# Reading a minibinder's interface with protocatechuate 3,4-dioxygenase

The target is the alpha subunit of protocatechuate 3,4-dioxygenase from Streptosporangium, possibly a single domain of it. The site is a surface of β-strands edged by loops and helices, and the 86-residue minibinder starts with its second and fourth helices lying against it.

Target sequence: MPAPSLPPTPSQTVGPFFAYALPYAEGPFAVSEDHPDAIELHGRVLDGAGEPVPDALLEICQPGLFGRCPTEADGSYRFRTARPDTYIPLLVFARGLLKPVWTRVYLTGDAPFLAGLDPVRRGTLVASPSGERSYRFDVRLQGDRETVFLHHVPPRG

Starting binder: GIEELIEEFKKKPTYPHAVQAFVAIMELGENDDDDLLEEFVEAFLNAALRSDPAERERYGLLFELLADHYPDTVYRVLKRYVERLQ

Here is the predicted structure of the unmutated complex.
């Protein structure tokens, strides 16, 4: 196994906790707790039977921000990120998927894109408040309440 | 914009920068014959080839999505890559 696996920014890993924790290097905490717009985004990844998917990997990105979080044994995941202008793009990788899926996490239900969806499908894209700065978003990979996944931007998004 | 995200990725070809540009491109639904898209796909392939095995797998899965949405651009990039090997 090759020893070096880090990108060309090794100076960012110097310092006691950065060198050993690397919490911001492609981990679930895209922003610091002190970030003025910090929110927590959490939930579970579920299969078509409603059972947890313990071997999924989720990725979020926003301008200048990136987070990655594997699911726990019960399918749970947790991010700390910045409140989005409109939505948080979310990618999901899982062993049961032939290709990764891509979706959007909205914090409110009033976006124009959502108005073009029926209420059940719209509801799969809107996170539920779970605390003052905390939102729950479950990803359902299959079934009647399957999360709406996007493979390209629909017309007039 | 997208142009800035692609330029930033080209300057610092890391997976997070690739994903940022990828999402922006997928959200806008650009034309499959766009030169900027072709520059991105080429940089994406090069970054994937340099990455470690675990990261390369994630690049590869995203590249399949690019191939689904932008088959002509992906074909042109892959054809040039294969021709350079010969």
């Amino acid at each position: 196994m090759p020893a070096p696996s880090l990108p060309p920014t090794p100076s960012q890993t110097v310092g006691p906790f950065f060198a050993y924790a690397l919490p911001y290097a492609e981990g679930p905490f895209a922003v610091s707790e002190d970030h003025p717009d910090a929110i927590e985004l959490h939930g579970r990844v579920l299969d078509g039977a409603g059972e947890p998917v313990p071997d999924a990997l989720l990725e979020i990105c926003q301008p200048g921000l990136f987070g990655r979080c594997p699911t726990e044994a019960d399918g749970s995941y947790r991010f700390r990120t910045a409140r989005p202008d409109t939505y948080i793009p979310l990618l999901v990788f899982a062993r049961g998927l032939l290709k990764p899926v891509w979706t959007r996490v909205y914090l409110t239900g009033d976006a124009p894109f959502l108005a073009g969806l029926d209420p059940v499908r719209r509801g799969t894209l809107v996170a539920s408040p779970s605390g003052e700065r905390s939102y729950r978003f479950d990803v359902r990979l299959q079934g009647d309440r399957e999360t709406v996944f996007l493979h390209h931007v629909p017309p007039r998004g | 914009g997208i142009e800035e995200l692609i330029e930033e990725f080209k300057k610092k070809p890391t997976y997070p920068h690739a994903v940022q540009a990828f999402v922006a491109i997928m959200e806008l639904g650009e034309n499959d014959d766009d030169d900027l898209l072709e520059e991105f796909v080429e940089a994406f392939l090069n970054a994937a080839l340099r990455s470690d095995p675990a990261e390369r797998e994630r690049y590869g899965l995203l590249f399949e999505l690019l191939a689904d949405h932008y088959p002509d651009t992906v074909y042109r990039v892959l054809k040039r890559y294969v021709e350079r090997l010969q």

All structures and binding outcomes here are computed, and none has experimental support. Each variant is built on, and compared with, the parent sequence, meaning the best design up to that point. Substitutions always refer to the binder.

## 1. Q20A+L61V+E64D

Predicted binding to the target after Q20A+L61V+E64D: sharply reduced. On helix 2, binder Q20 hydrogen-bonds to the backbone of target Q62, G64 and L65, whereas alanine only grazes target C61. On helix 4, valine keeps binder L61's packing against target F93 and P100, and aspartate gives up binder E64's faint contact with target L98 and K99.

The binder also shifts, and its H69 loses hold of target H152. The missing backbone hydrogen bonds are the likeliest cause, although three simultaneous changes leave that unproven.

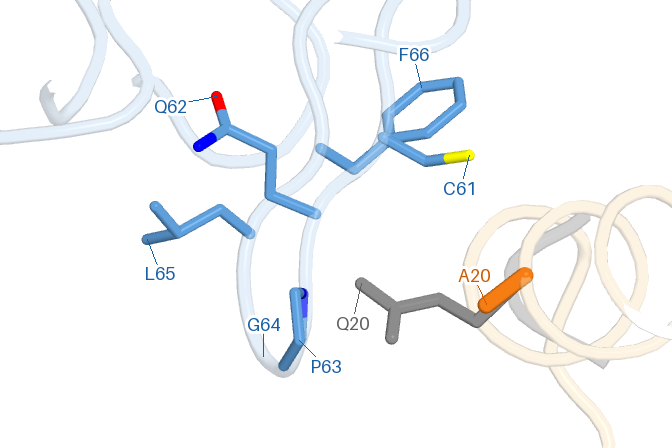
Q20A beside target C61 to F66, with the old side chain in gray, the new one in orange and target residues in blue. The close-ups each come from a single predicted structure, whose polar contacts are dashed; the discussion ignores those that don't recur across predictions.

## 2. P16R

If the binder undergoes P16R, its complex with the target is predicted to form less readily. The helix 2 proline packs against target E26 and F66. Arginine keeps the F66 contact, forms a salt bridge with target E26 and hydrogen-bonds to the backbone of target G64. These apparent gains do not explain the decline, and they show that an added salt bridge need not make a better design.

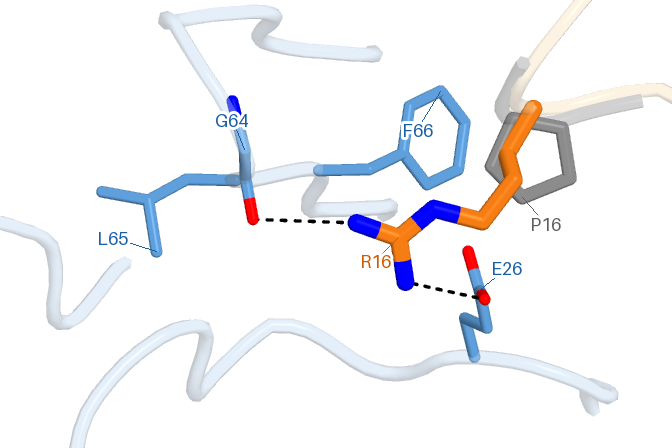
P16R with target E26, G64, L65 and F66.

## 3. M26Q

Note on M26Q: predicted binding goes down. Both side chains at this helix 2 position rest against target W102, though the binder's placement changes. Methionine is flexible and nonpolar, well suited to a tryptophan ring. Glutamine probably pays for giving up water around its amide without finding a hydrogen-bond partner on the target.

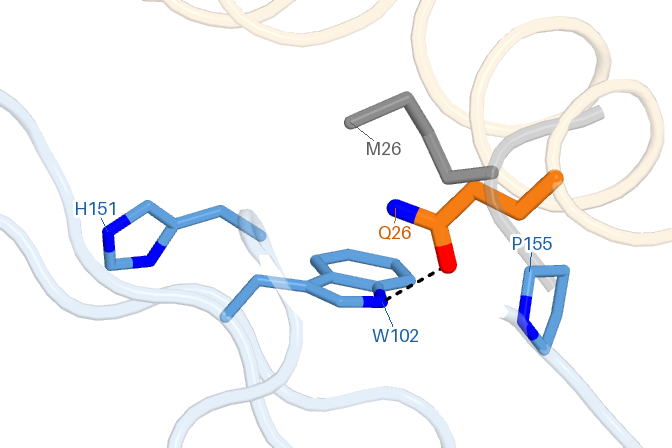
M26Q with target W102, H151 and P155.

## 4. E42D

The E42D variant is expected to bind on par with the parent sequence. Neither acid makes a lasting target contact from helix 3, so shortening the side chain while keeping its charge leaves little for the interface to respond to.

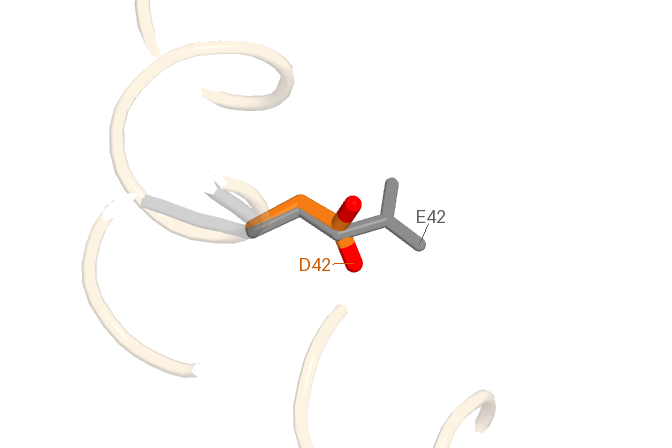
E42D, with the old binder laid onto the new pose and no target residue near enough to draw.

## 5. L28H

L28H probably makes no difference to predicted binding. The leucine, on helix 2, only brushes target V153, and histidine has no steady contact. So marginal a touch seems to contribute little.

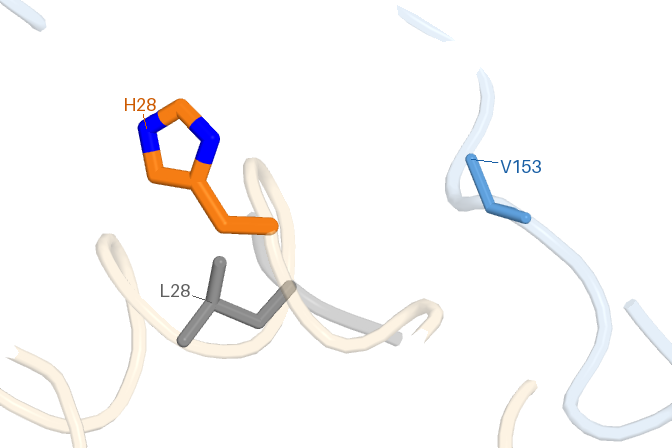
L28H near target V153.

## 6. E27Q

Predicted binding after E27Q: essentially unchanged. Binder E27, on helix 2, packs against target Y87 and hydrogen-bonds to it. Glutamine keeps that bond, adds one to target R104 and packs against target W102 instead, while binder Q20 loses its bond to target L65. A neutral amide serves about as well as the acid, suggesting that hydrogen bonding matters more here than charge.

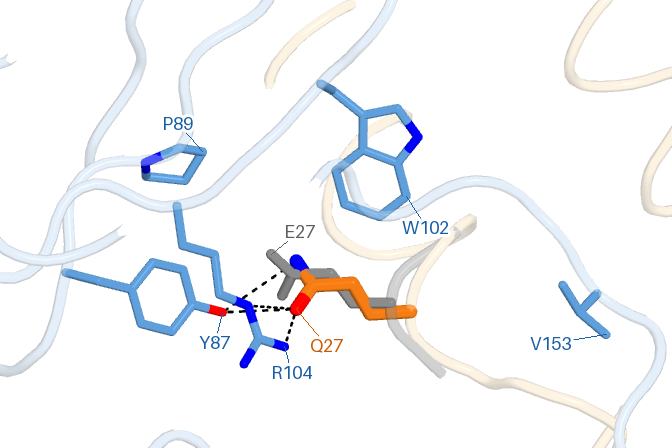
E27Q among target Y87, P89, W102 and R104.

## 7. R58L

With R58L, the complex is predicted to form more readily. Binder R58, on helix 4, makes a salt bridge with target E59 and packs against target F93, but it also sits near the like charge of target R68. Leucine gives up both charge interactions and nestles among target F18, L22, L57 and F93.

Nearby, binder E55 now forms a salt bridge with target R68 and is no longer close to the like-charged target E26. Binder A54 and E57 gain packing against target L22 and F17, respectively. This patch appears to prefer a hydrophobic side chain, and relief from repulsion may help too. R58L is carried forward into the parent sequence.

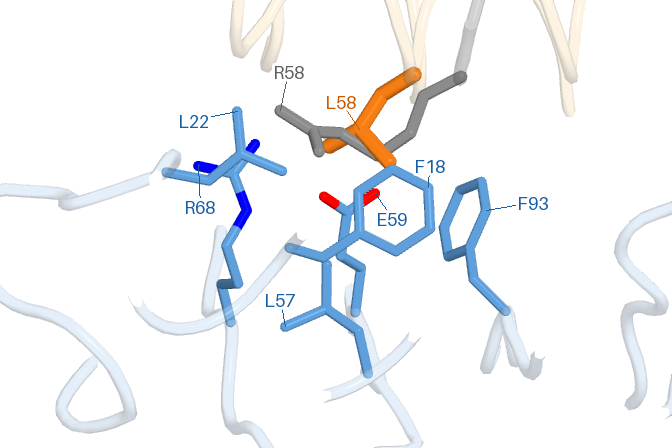
R58L with target F18, L22, L57, E59, R68 and F93.

## 8. A54K

Note on A54K: predicted binding stays put. The helix 4 alanine packs against target A21 and L22, while lysine has no persistent contact. That small patch of packing seems dispensable, perhaps because a long, charged side chain can turn toward solvent at the rim.

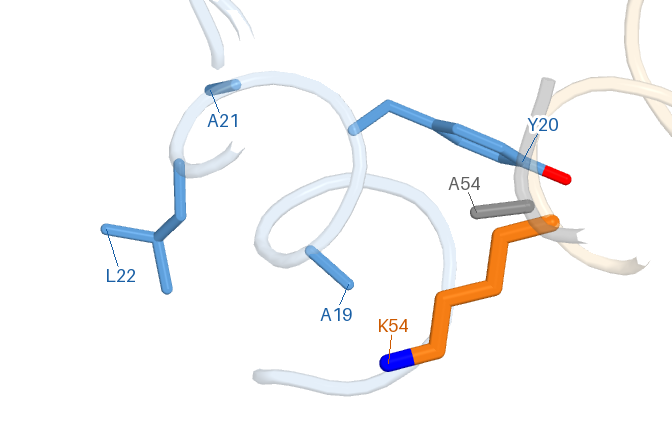
A54K beside target A19, Y20, A21 and L22.

## 9. L28S

For the L28S variant, computed binding is level with that of the parent sequence. In this parent, binder L28 packs against target P155. The small, polar serine loses that contact, and binder E57 leaves target F17, without evident cost. As with histidine, the leucine appears replaceable.

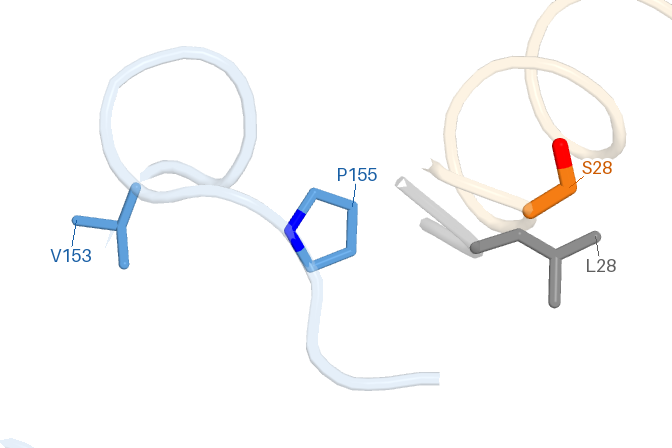
L28S near target V153 and P155.

## 10. L28Y

L28Y is likely to leave modelled binding where it is. Tyrosine trades packing against target P155 for hydrogen bonds to target Y87 and R104. Binder E27 and L62 gain some packing, but binder V19, V23 and E57 lose contact with target C61, P89 and F17, respectively. The gains and losses may cancel. Histidine, serine and tyrosine all match leucine, so binder position 28 looks permissive.

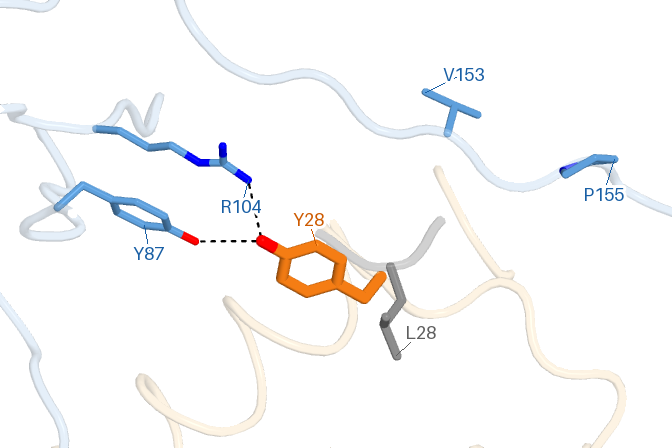
L28Y with target Y87, R104, V153 and P155.

## 11. E55Q

Predicted binding after E55Q: about the same. The salt bridge from this helix 4 glutamate to target R68 becomes a hydrogen bond from glutamine. Its charge therefore seems unnecessary, which suggests that this salt bridge was not the main benefit of R58L.

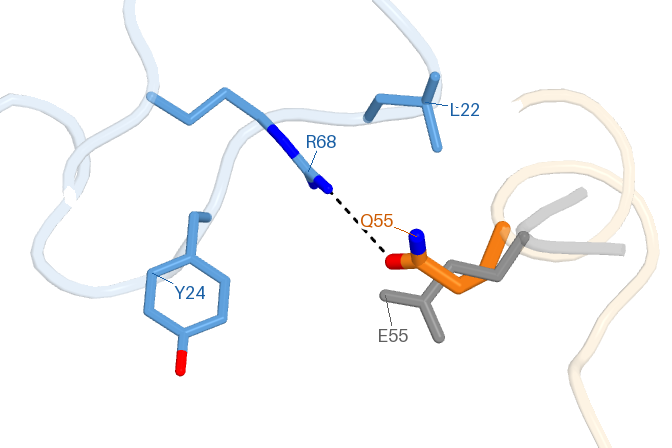
E55Q with target L22, Y24 and R68.

## 12. Q20H+E27D+L61G

If the binder takes on Q20H+E27D+L61G, the complex is expected to form more readily. In this parent, binder Q20 packs against target C61 and hydrogen-bonds to the backbone of target Q62 and L65. Histidine preserves all of this and adds packing against target Y20, plausibly because its ring offers both polar nitrogens and a flat face.

Binder D27 keeps the glutamate's hydrogen bond to target Y87 and salt bridge with target R104, and also packs against target W102. Glycine abandons binder L61's packing against target F18 and F93 and scarcely reaches target P100.

The binder settles differently: its E64 now packs against target K99, while its A54, E55 and E57 lose their contacts with target L22, R68 and F17. Removing the leucine might make room for this move, but no single substitution can be credited. All three enter the parent sequence.

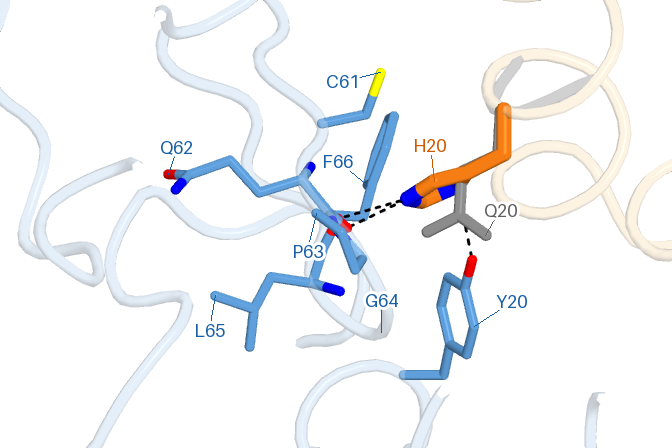
Q20H with target Y20 and C61 to F66, the old binder laid onto the new pose.

## 13. P16R+H17N+D34E

Note on P16R+H17N+D34E: predicted binding holds steady. Binder P16 and H17, neighbours on helix 2, both pack against target Y20, and both replacements lose that contact. Arginine again keeps target F66 and pairs with target E26. Binder position 34, on helix 3, stays clear of the target.

The binder shifts, and the new salt bridge may offset the lost packing. P16R alone was unfavorable in the starting design, so its effect seems to depend on the surrounding sequence.

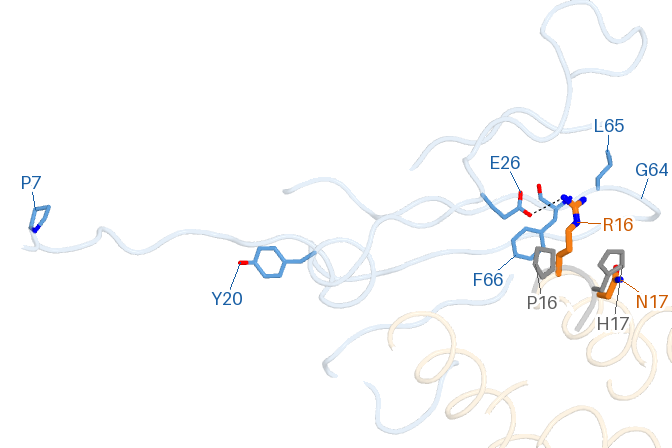
P16R+H17N with target P7, Y20, E26, G64, L65 and F66.

## 14. D27E

The D27E variant is predicted to bind as well as the parent sequence. Despite a change in pose, glutamate keeps aspartate's contacts with target Y87, W102 and R104 and adds packing against Y87. Either length seems to fit. Because this reverses one substitution from variant 12, the gain there more likely comes from Q20H, L61G or their combination.

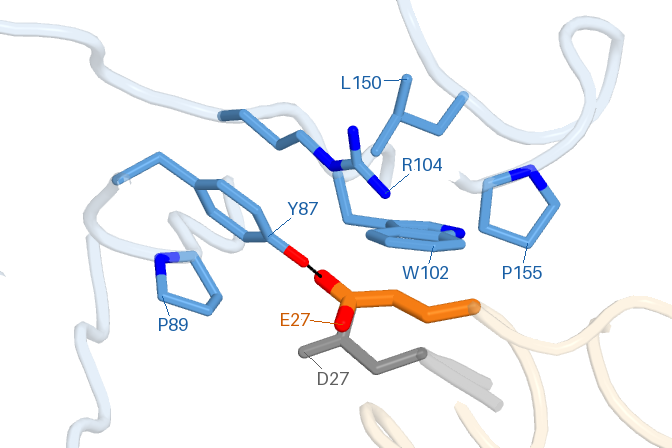
D27E among target Y87, P89, W102 and R104.

## 15. G1Y+Y15I+H17V

G1Y+Y15I+H17V probably impairs binding severely, according to the prediction. Binder Y15, on helix 2, hydrogen-bonds to target E59 and packs against target E59 and F66. Isoleucine, shorter and without a hydroxyl, only skims these residues and target R68. Valine loses binder H17's contact with target Y20, and the binder's first residue makes no steady contact in either form.

The binder moves, and its D27 loses packing against target W102 while its E64 and L65 lose target K99. Y15I is the leading suspect, since variant 13 tolerates losing the H17 contact, but it is not tested alone.

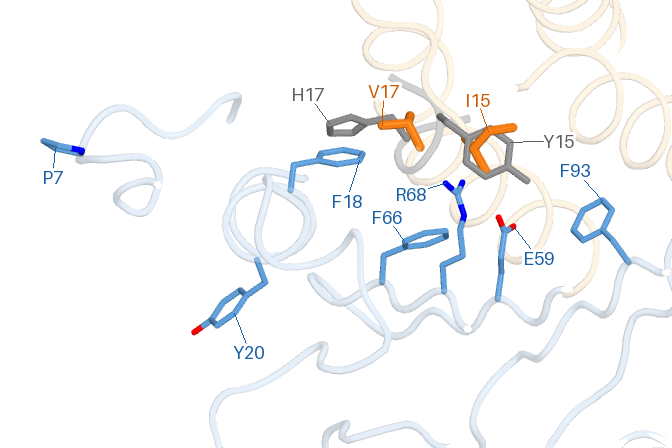
Y15I+H17V with target F18, Y20, E59, F66, R68 and F93.

## 16. E8S

Predicted binding after E8S: no appreciable change. Binder E8, on helix 1, packs against target F17, and serine does not. The pose adjusts and binder E64 slips off target K99, yet neither contact appears essential.

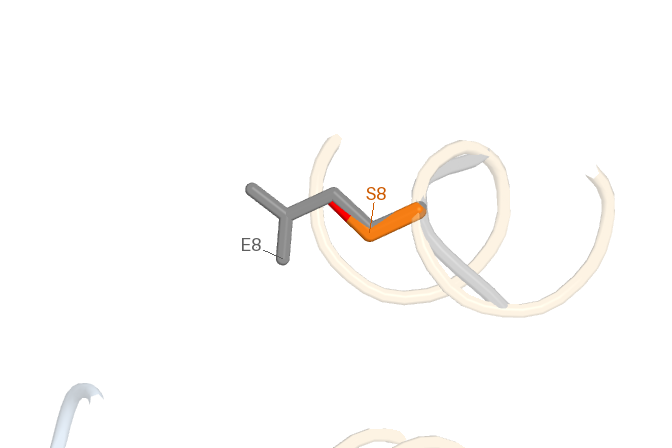
E8S, with the old binder laid onto the new pose and no target residue within drawing range.

## 17. E8R+P16R+H17N

Given E8R+P16R+H17N, the complex is predicted to form about as readily as before. Binder position 8 loses target F17, and positions 16 and 17 lose target Y20. Binder R16 still packs against target F66 and forms its salt bridge with target E26. The binder shifts, and its V19 leaves target L91. The result echoes variants 13 and 16, suggesting that these outer contacts can be traded with little net effect.

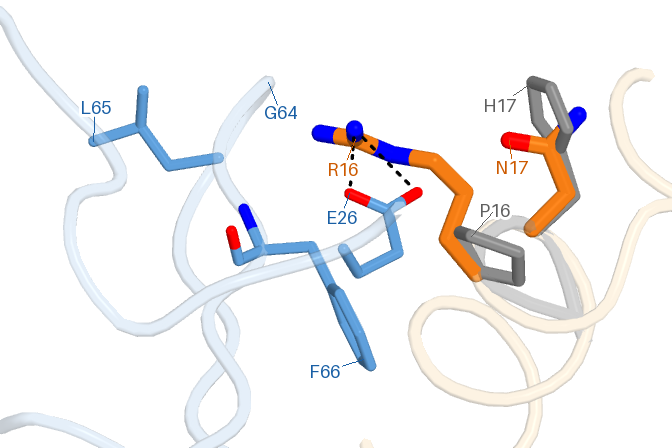
P16R+H17N with target E26, G64, L65 and F66, the old binder laid onto the new pose.

## The resulting design

The best design is variant 12, which carries Q20H+E27D+R58L+L61G. Its predicted binding is far better than that of the starting binder, and its interface is modelled with confidence.

Final binder: GIEELIEEFKKKPTYPHAVHAFVAIMDLGENDDDDLLEEFVEAFLNAALRSDPAERELYGGLFELLADHYPDTVYRVLKRYVERLQ

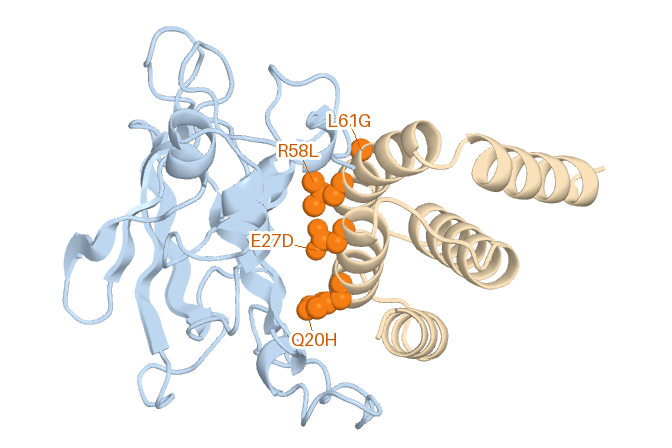
The whole final complex, with the target in pale blue, the binder in pale orange and side chains that differ from the start as orange spheres.

## What this target wants from a binder

The predictions favor a hydrophobic core with well-placed hydrogen bonds around it. On binder helix 4, leucine suits position 58, against target L57 and F93. On helix 2, nonpolar methionine suits position 26, against target W102. Binder V19, V23, L62 and L65 supply further packing and D68 pairs with target K99, though none of these is varied.

The polar anchors appear to be tyrosine at binder position 15, reaching target E59 and F66, and histidine or glutamine at position 20, bonding to the backbone of target Q62 and L65. Both inferences come from combined substitutions. Binder position 27 accepts aspartate, glutamate or glutamine, each hydrogen-bonding to target Y87. Position 61 can be as small as glycine in the final context, and positions 8, 28, 42, 54 and 55 tolerate the changes tried.

The predictions argue against arginine at binder position 58, glutamine at 26 and, less certainly, side chains at 15 and 20 that cannot hydrogen-bond. They also give no reason to add a salt bridge for its own sake: arginine at binder position 16 forms one in every variant that carries it, and none of those improves on its parent.